# Side-chain substitutions in a nanobody against a C40 peptidase

The target, a C40 family peptidase from Mycobacteriaceae, or possibly one domain of it: MSPMGAVSSLGGSGGDGPLSGDLKSRLDQFVSKTAGVVEYAWGAGHDPSHPGISQGTHDGGGYADQCGDYNKQGVDCSGYTRWALAAITGNDVLGASTSQSQYAGGTAVSSPRAADLAFPPSAFSGSGGPHHVQLYIGNGMIAEAPQSGETVRVRPVTPGTVFRRYLSEAAA

The starting nanobody: DVQLVESGGGLVQPGGSLRLSCAASESITDSNTMAWYRQGPGEQRELVAVILFKDFTIYADSVKGRFTISRDNAKNMVYLLMSNLRPEDTAVYYCNRLGAEPWGQGTQVTVSS

Folding the sequences together gives this model.
Amino acid sequence: MSPMGAVSSLGGSGGDGPLSGDLKSRLDQFVSKTAGVVEYAWGAGHDPSHPGISQGTHDGGGYADQCGDYNKQGVDCSGYTRWALAAITGNDVLGASTSQSQYAGGTAVSSPRAADLAFPPSAFSGSGGPHHVQLYIGNGMIAEAPQSGETVRVRPVTPGTVFRRYLSEAAA
Amino acid sequence: DVQLVESGGGLVQPGGSLRLSCAASESITDSNTMAWYRQGPGEQRELVAVILFKDFTIYADSVKGRFTISRDNAKNMVYLLMSNLRPEDTAVYYCNRLGAEPWGQGTQVTVSS
Repeated sequence: MSPMGAVSSLGGSGGDGPLSGDLKSRLDQFVSKTAGVVEYAWGAGHDPSHPGISQGTHDGGGYADQCGDYNKQGVDCSGYTRWALAAITGNDVLGASTSQSQYAGGTAVSSPRAADLAFPPSAFSGSGGPHHVQLYIGNGMIAEAPQSGETVRVRPVTPGTVFRRYLSEAAA
Repeated sequence: DVQLVESGGGLVQPGGSLRLSCAASESITDSNTMAWYRQGPGEQRELVAVILFKDFTIYADSVKGRFTISRDNAKNMVYLLMSNLRPEDTAVYYCNRLGAEPWGQGTQVTVSS
């Protein structure tokens, strides 16, 4: 059984199908291996040619610099979602993209299922679209690279979160 | 661009074993995510195994328990040890950095009695 305690599929019979069992298994494996281990690093995860862990970058003397992100190997919020989808499908579905681009793509859904991208209300506190993105992992839970100084973590979905779907049920 | 050259394929009987190798033209580090894929005739390329940082691994259900991905960063090598092979494992096998161009030519594995 998945370490995230996943229960029967979201989407149930008769509606949108659940994420395939194999794809869900790979998502659970990916999250269990990254949570509590992979550091958040500002600007990381955006190599144009391949997803995954990369060197953090400077933020011009801000909080990321204070945390030493430029000396870390990790991912930022949108780098984590990109990496997760690539690692479970084998295709770089999102590409080197921002949380804003990830919000603009895919299909908006009201009933989330595992592997959907999640955008909590707090991500919209500025202008120009959301500044944060999370990965819905089923059973009301998300995985995220949250901010400098932290590692990938698993948390409950925040009320008011909106979702974007990039993977079709048949992607398995 | 990183070149990836697959080798070690061949003809093997069901239940047999093979070790595939992937040589990279540039350094592989622990932070690189590497993967093996396979493609049967007329099929789409499918992911079979992924190796993450700290050599953590992810497997497709169809190969879990039978295939082992590993790497040797000092040699710029990624491996796929395939055991208890089945006819369904017949495919061209590719290694790659999670779908990044370019792809290698692959190595043919044929499981047949």

The site spans two helical stretches of the target, Asp22 to Lys33 and Trp83 to Thr89, and nearby loops. The binder's CDR2 lies against target Phe30, Lys33, Val37 and Trp83, CDR1 reaches Ile53 and Trp83, and CDR3 meets His50, Pro51, Ala86 and Ala87. Numbering is sequential along each chain and follows no antibody scheme.

All structures here are modeled, so every effect on binding is a prediction, not a measurement. Each mutant is built on and compared with the baseline, the best design so far.

## 1. E101K

Introduced into the starting design, E101K produces a predicted gain in binding and becomes the baseline. Neither glutamate nor lysine at this CDR3 position holds a steady target contact, and binder Leu98 loses target Pro51. The contacts do not explain the gain, though the charge reversal may act at a distance.

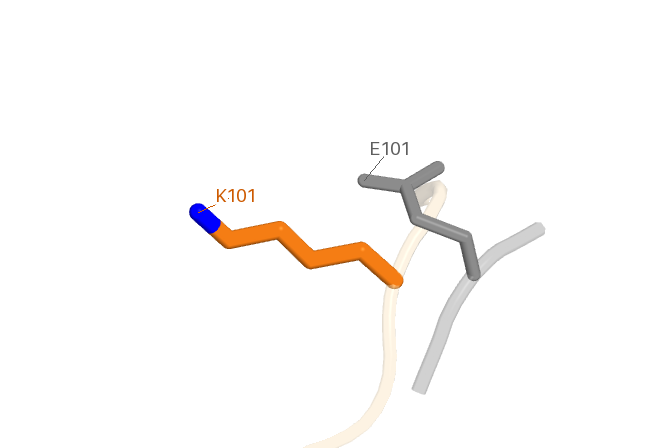
E101K, with no target residue near enough to draw; close-ups show old side chains in gray, new ones in orange and target residues in blue. Dashes in these pictures mark polar contacts in a single prediction; the text counts only contacts that most of the models share.

## 2. S31K/F56A/I58V

For S31K/F56A/I58V, the predicted call is sharply reduced binding. No reliable complex emerges. In the baseline, Ser31 touches target Ile53, Phe56 rests on target Lys33, and Ile58 covers target Arg26, Gln29 and Phe30. Shrinking both CDR2 side chains plausibly removes nonpolar packing, but the long, charged lysine in CDR1 could also be responsible.

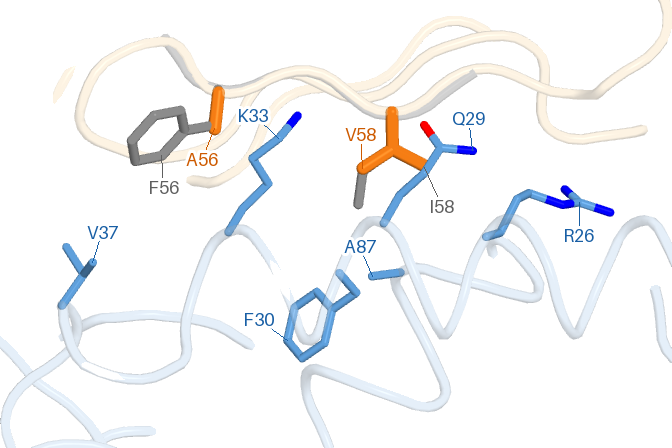
I58V and F56A overlaid on the baseline pose, near target Arg26, Gln29, Phe30 and Lys33.

## 3. L52I

With L52I in place, predicted binding falls. This CDR2 residue keeps target Trp83 and adds Phe30, but binder Phe53 loses target Val37 and Trp83, and binder Lys54 loses Val37. Isoleucine branches closer to the backbone than leucine, which may unsettle its neighbors in the loop.

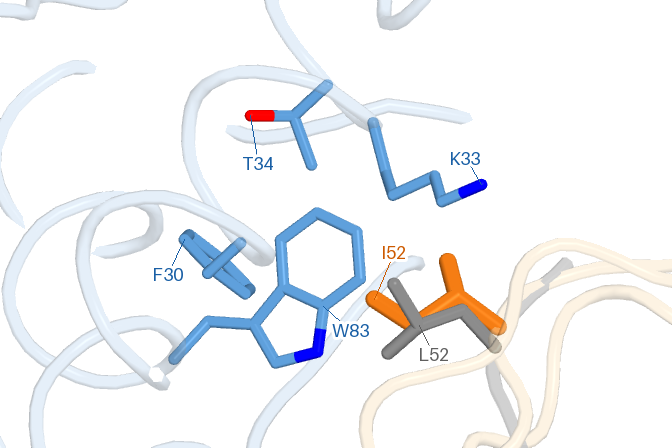
L52I beside target Phe30, Lys33, Thr34 and Trp83.

## 4. F53L/I58L/G99I

With F53L/I58L/G99I in place, the binder is predicted to underperform the baseline by far. In CDR2, Leu53 keeps target Val38 and Trp83 but releases Val37 and Ile53, while Leu58 trades target Arg26 and Phe30 for Ala87. In CDR3, Ile99 presses on target Gly90, Asn91 and Asp92, where glycine only brushed the surface. Hydrogen bonds to target Gln29 and Ser25 also vanish. No one substitution can be singled out.

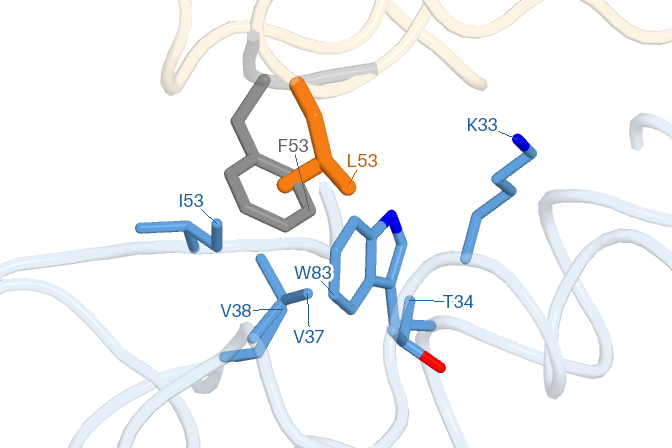
F53L among target Val37, Val38, Ile53 and Trp83.

## 5. T33V

As a variant of the baseline, T33V is predicted to be a much weaker binder. Thr33 in CDR1 hydrogen-bonds to target Trp83, whereas valine merely grazes Trp83 and Pro51. The two side chains have nearly the same shape, so the missing hydroxyl is the likely cause. Binder Ser31 and Lys54 lose their contacts too.

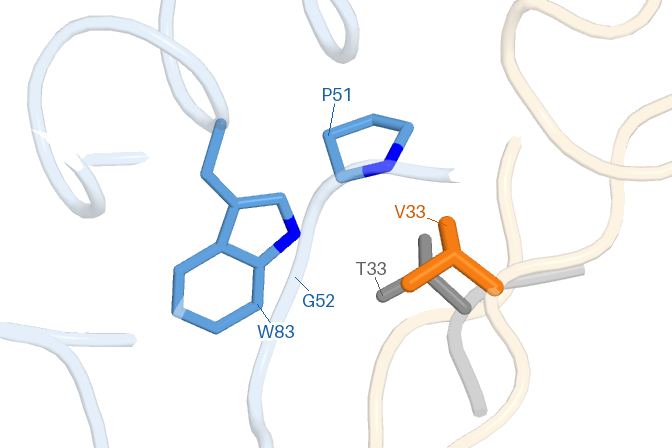
T33V beside target Pro51, Gly52 and Trp83.

## 6. L52T/K54Y/R97E

With L52T/K54Y/R97E in place, the modeled binder appears to fall far short of the baseline. No dependable pose is found. The original residues touch target Trp83, Val37 and His50, respectively. A smaller, polar threonine may cover the tryptophan poorly, but the added aromatic ring and the CDR3 charge reversal are also suspects.

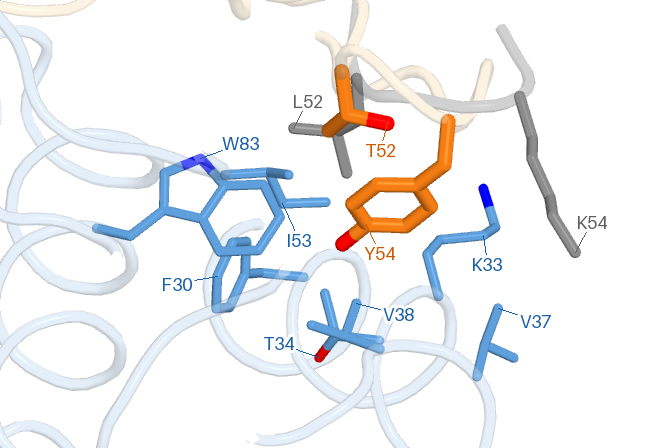
K54Y and L52T overlaid on the baseline pose, near target Phe30, Val37 and Trp83.

## 7. L98F

Introduced into the baseline, L98F produces a large predicted loss in binding. Leu98 in CDR3 nestles against target Ala86 and Ala87. Phenylalanine keeps both and adds Pro51 and Gly90, while binder Lys54 loses target Val37. Touching more does not mean fitting better: the rigid ring may be too bulky here.

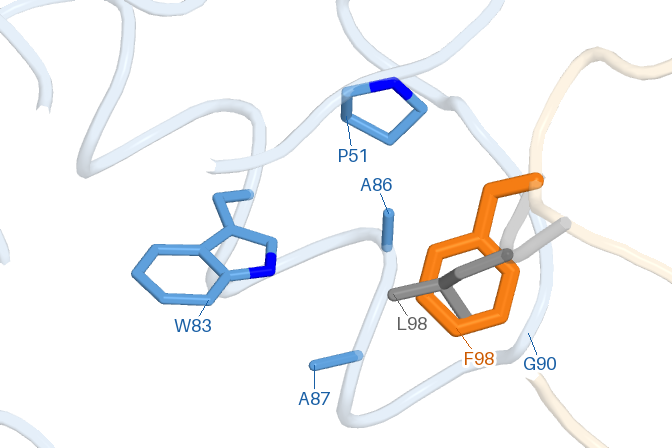
L98F against target Pro51, Ala86, Ala87 and Gly90.

## 8. F53I/I58L/G99V

For F53I/I58L/G99V, the predicted call is greatly reduced binding. Binder Ile53 keeps target Val37 and Ile53 but gives up Val38 and Trp83, and Leu58 loses target Arg26. Val99 meets target Pro51 and Gly90 through Asp92, while framework Tyr37 loses its hydrogen bond to the Gly90 backbone. Mutant 4 also pairs Leu58 with a branched residue at 99, so either feature may be costly.

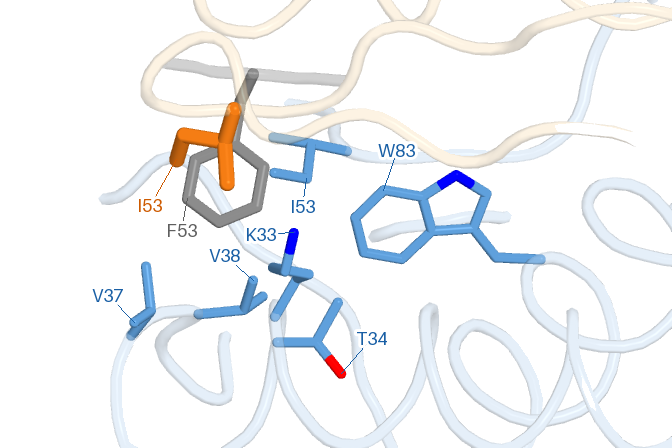
F53I among target Val37, Val38, Ile53 and Trp83.

## 9. L98S

With L98S in place, predicted binding falls steeply. The model cannot settle on a pose. Serine is small and polar, and presumably cannot replace leucine's packing on target Ala86 and Ala87. Taken with L98F, this suggests that the spot needs a medium-sized nonpolar side chain.

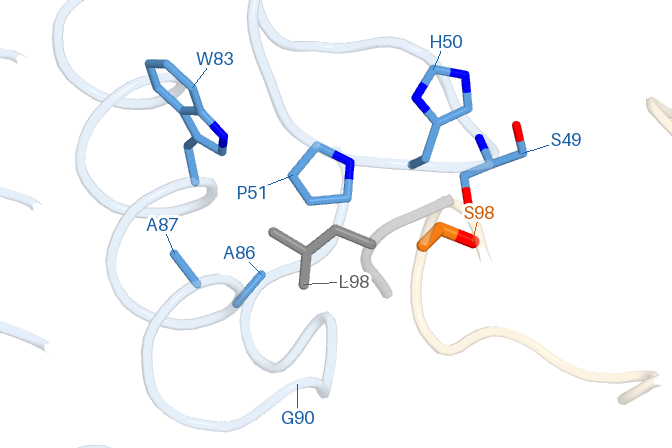
L98S overlaid on the baseline pose, near target Pro51, Ala86 and Ala87.

## 10. N32D/Y59T/G99A

With N32D/Y59T/G99A in place, the binder is predicted to outperform the baseline, and all three substitutions carry forward. Ala99 now sits against target Pro51, Asn91 and Asp92, so one methyl group may fill a small gap. Asp32 in CDR1 has no steady contact, where asparagine skimmed target His50. Thr59 in CDR2 only brushes target Arg26 and Gln29, lacking the backbone hydrogen bond that Tyr59 made to Gln29. Alanine offers the clearest explanation, but its effect is not isolated.

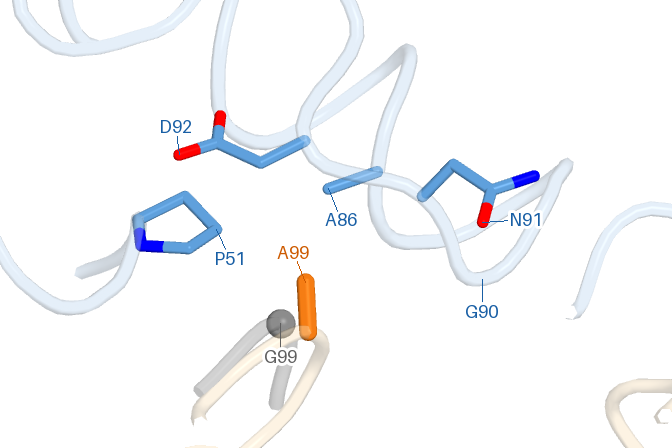
G99A beside target Pro51, Gly90, Asn91 and Asp92.

## 11. F53I/F56L

As a variant of the baseline, F53I/F56L is predicted to be a stronger binder, and it becomes the new baseline. Binder Ile53 keeps target Ile53 while releasing Val37 and Val38. Leu56 takes over the contact with target Lys33, whose long carbon chain can support nonpolar packing. The shorter list of contacts does not explain the gain. Still, neither ring seems necessary, and F53I looks less likely to be the culprit in mutant 8.

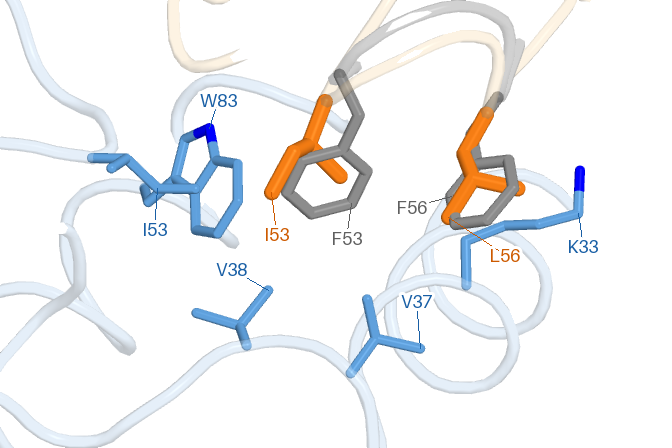
F53I and F56L near target Lys33, Val37, Val38 and Ile53.

## 12. T57G

With T57G in place, the modeled binder appears to match the baseline, so Thr57 stays. Both threonine and glycine hydrogen-bond to target Lys33 through the CDR2 backbone. That bond needs no side chain, which probably explains the tolerance.

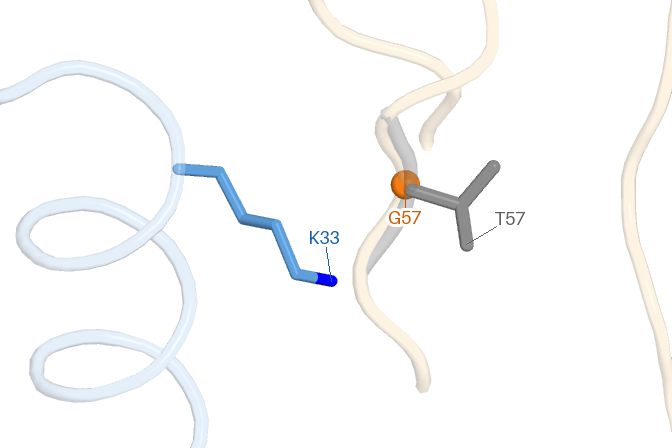
T57G beside target Lys33.

## 13. I53V/L56F

Introduced into the baseline, I53V/L56F produces essentially no net change in predicted binding and is not kept. Binder Val53 still touches target Ile53, and Phe56 still touches target Lys33. Both now reach target Val37, as does binder Lys54, but Thr59 loses the backbone bond to target Gln29 that it has regained in this baseline. The effects may cancel, or Val37 may simply offer little.

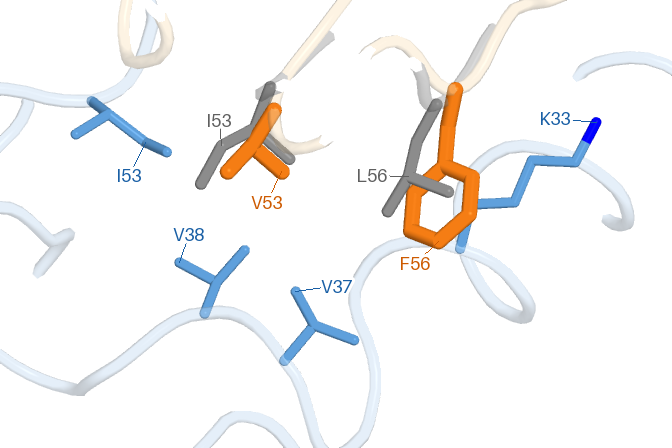
I53V and L56F near target Lys33, Val37, Val38 and Ile53.

## 14. S31T/L56R/R97K

For S31T/L56R/R97K, the predicted call is severely reduced binding. No trustworthy pose results. Arginine at 56 would put a positive charge beside target Lys33, where leucine supplies neutral packing, so repulsion is plausible. However, the milder substitutions at Ser31 and Arg97, which touch target Ile53 and His50, may also contribute.

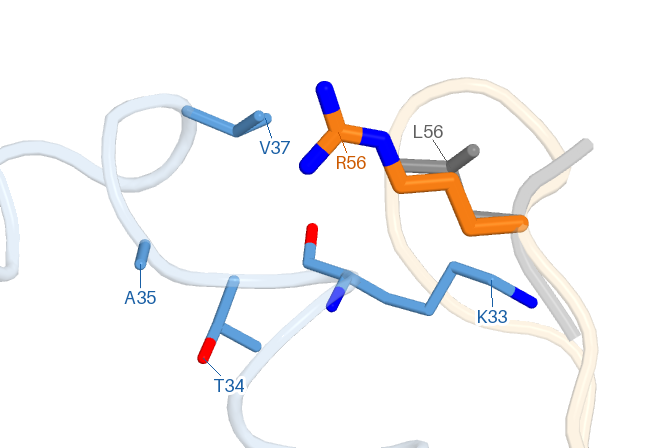
L56R overlaid on the baseline pose, near target Lys33, Thr34 and Val37.

## 15. S31Q/A99T

With S31Q/A99T in place, predicted binding falls sharply. The binder shifts on the target. Gln31 reaches target Gln73 instead of Ile53, and Thr99 keeps target Asn91 and Asp92 but loses Pro51. Both side chains are larger than those they replace, and either could push the binder out of position.

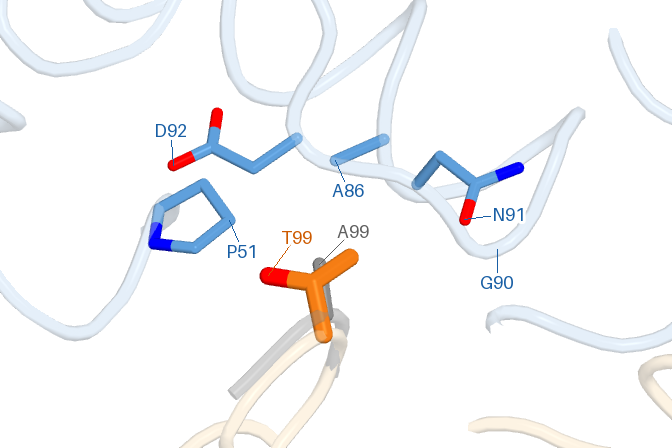
A99T beside target Pro51, Gly90, Asn91 and Asp92.

## 16. A99P

With A99P in place, the binder is predicted to underperform the baseline by a wide margin. The model finds no convincing complex. Proline restricts the backbone and removes its amide hydrogen, so CDR3 may be unable to take the shape that seats Ala99 against target Pro51, Asn91 and Asp92.

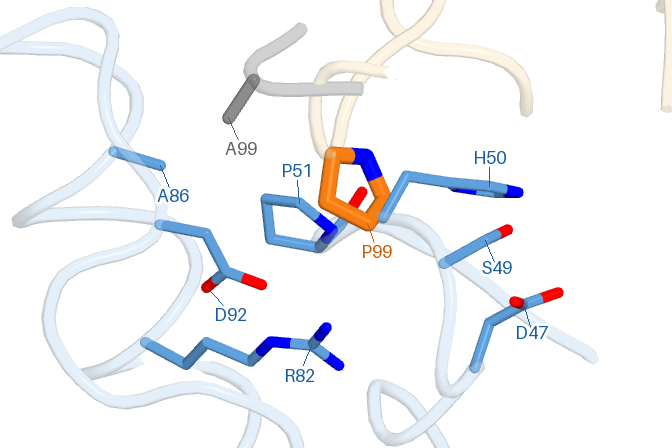
A99P overlaid on the baseline pose, near target His50, Pro51, Ala86 and Asp92.

## 17. L56V/I58L/L98F

As a variant of the baseline, L56V/I58L/L98F is predicted to be a far weaker binder. Val56 retains target Lys33, Leu58 swaps target Arg26 for Ala87, and Phe98 adds target Pro51 while binder Ala99 loses it. Hydrogen bonds to target Gln29 and Ser25 disappear. L98F is costly alone in mutant 7 and may suffice to explain this result.

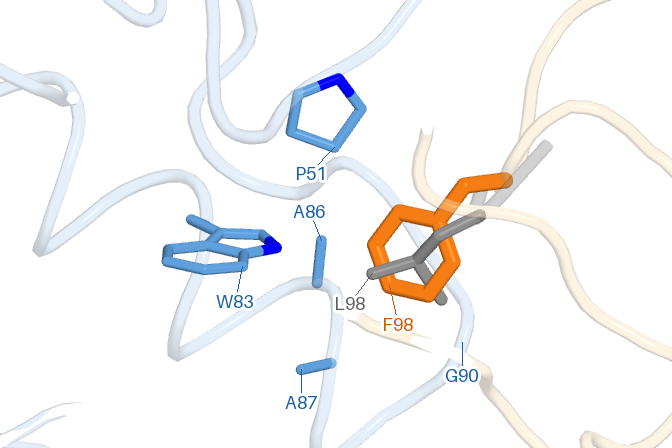
L98F against target Pro51, Trp83, Ala86 and Ala87.

## What the target asks of a binder

The best design is mutant 11, which carries N32D/F53I/F56L/Y59T/G99A/E101K and is predicted to bind far better than the start.

Its sequence: DVQLVESGGGLVQPGGSLRLSCAASESITDSDTMAWYRQGPGEQRELVAVILIKDLTITADSVKGRFTISRDNAKNMVYLLMSNLRPEDTAVYYCNRLAAKPWGQGTQVTVSS

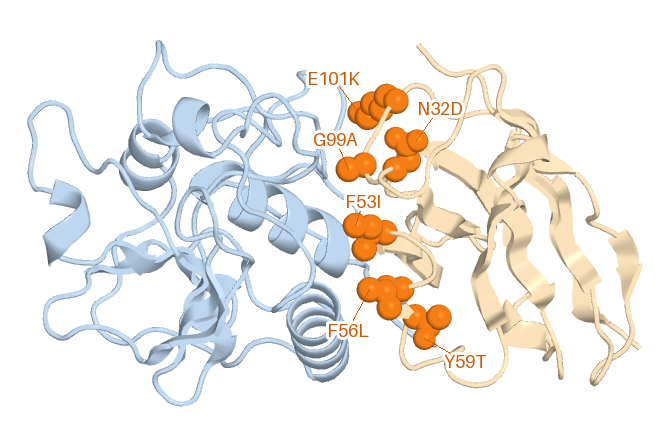
The final complex, with the target pale blue, the binder pale orange and side chains that differ from the start as orange spheres.

The predictions favor a close fit around target Trp83, Ala86 and Ala87. Single substitutions give the firmest evidence: binder position 33 needs threonine's hydroxyl, and positions 52 and 98 do best with leucine. Evidence from combined substitutions favors a small alanine at 99, isoleucine at 58 against target Arg26, Gln29 and Phe30, and the retained Ser31 and Arg97. Binder positions 53 and 56 accept more than one nonpolar side chain, and 57 contributes through its backbone. Lysine is favored over glutamate at 101 despite making no steady contact. Framework Tyr37 and Asp61 supply hydrogen bonds but remain untested.

The predictions argue against valine at 33, isoleucine at 52, phenylalanine or serine at 98, and proline at 99. Less certainly, they discourage branched side chains at 99, larger ones at 31, leucine or valine at 58, and a positive charge facing target Lys33.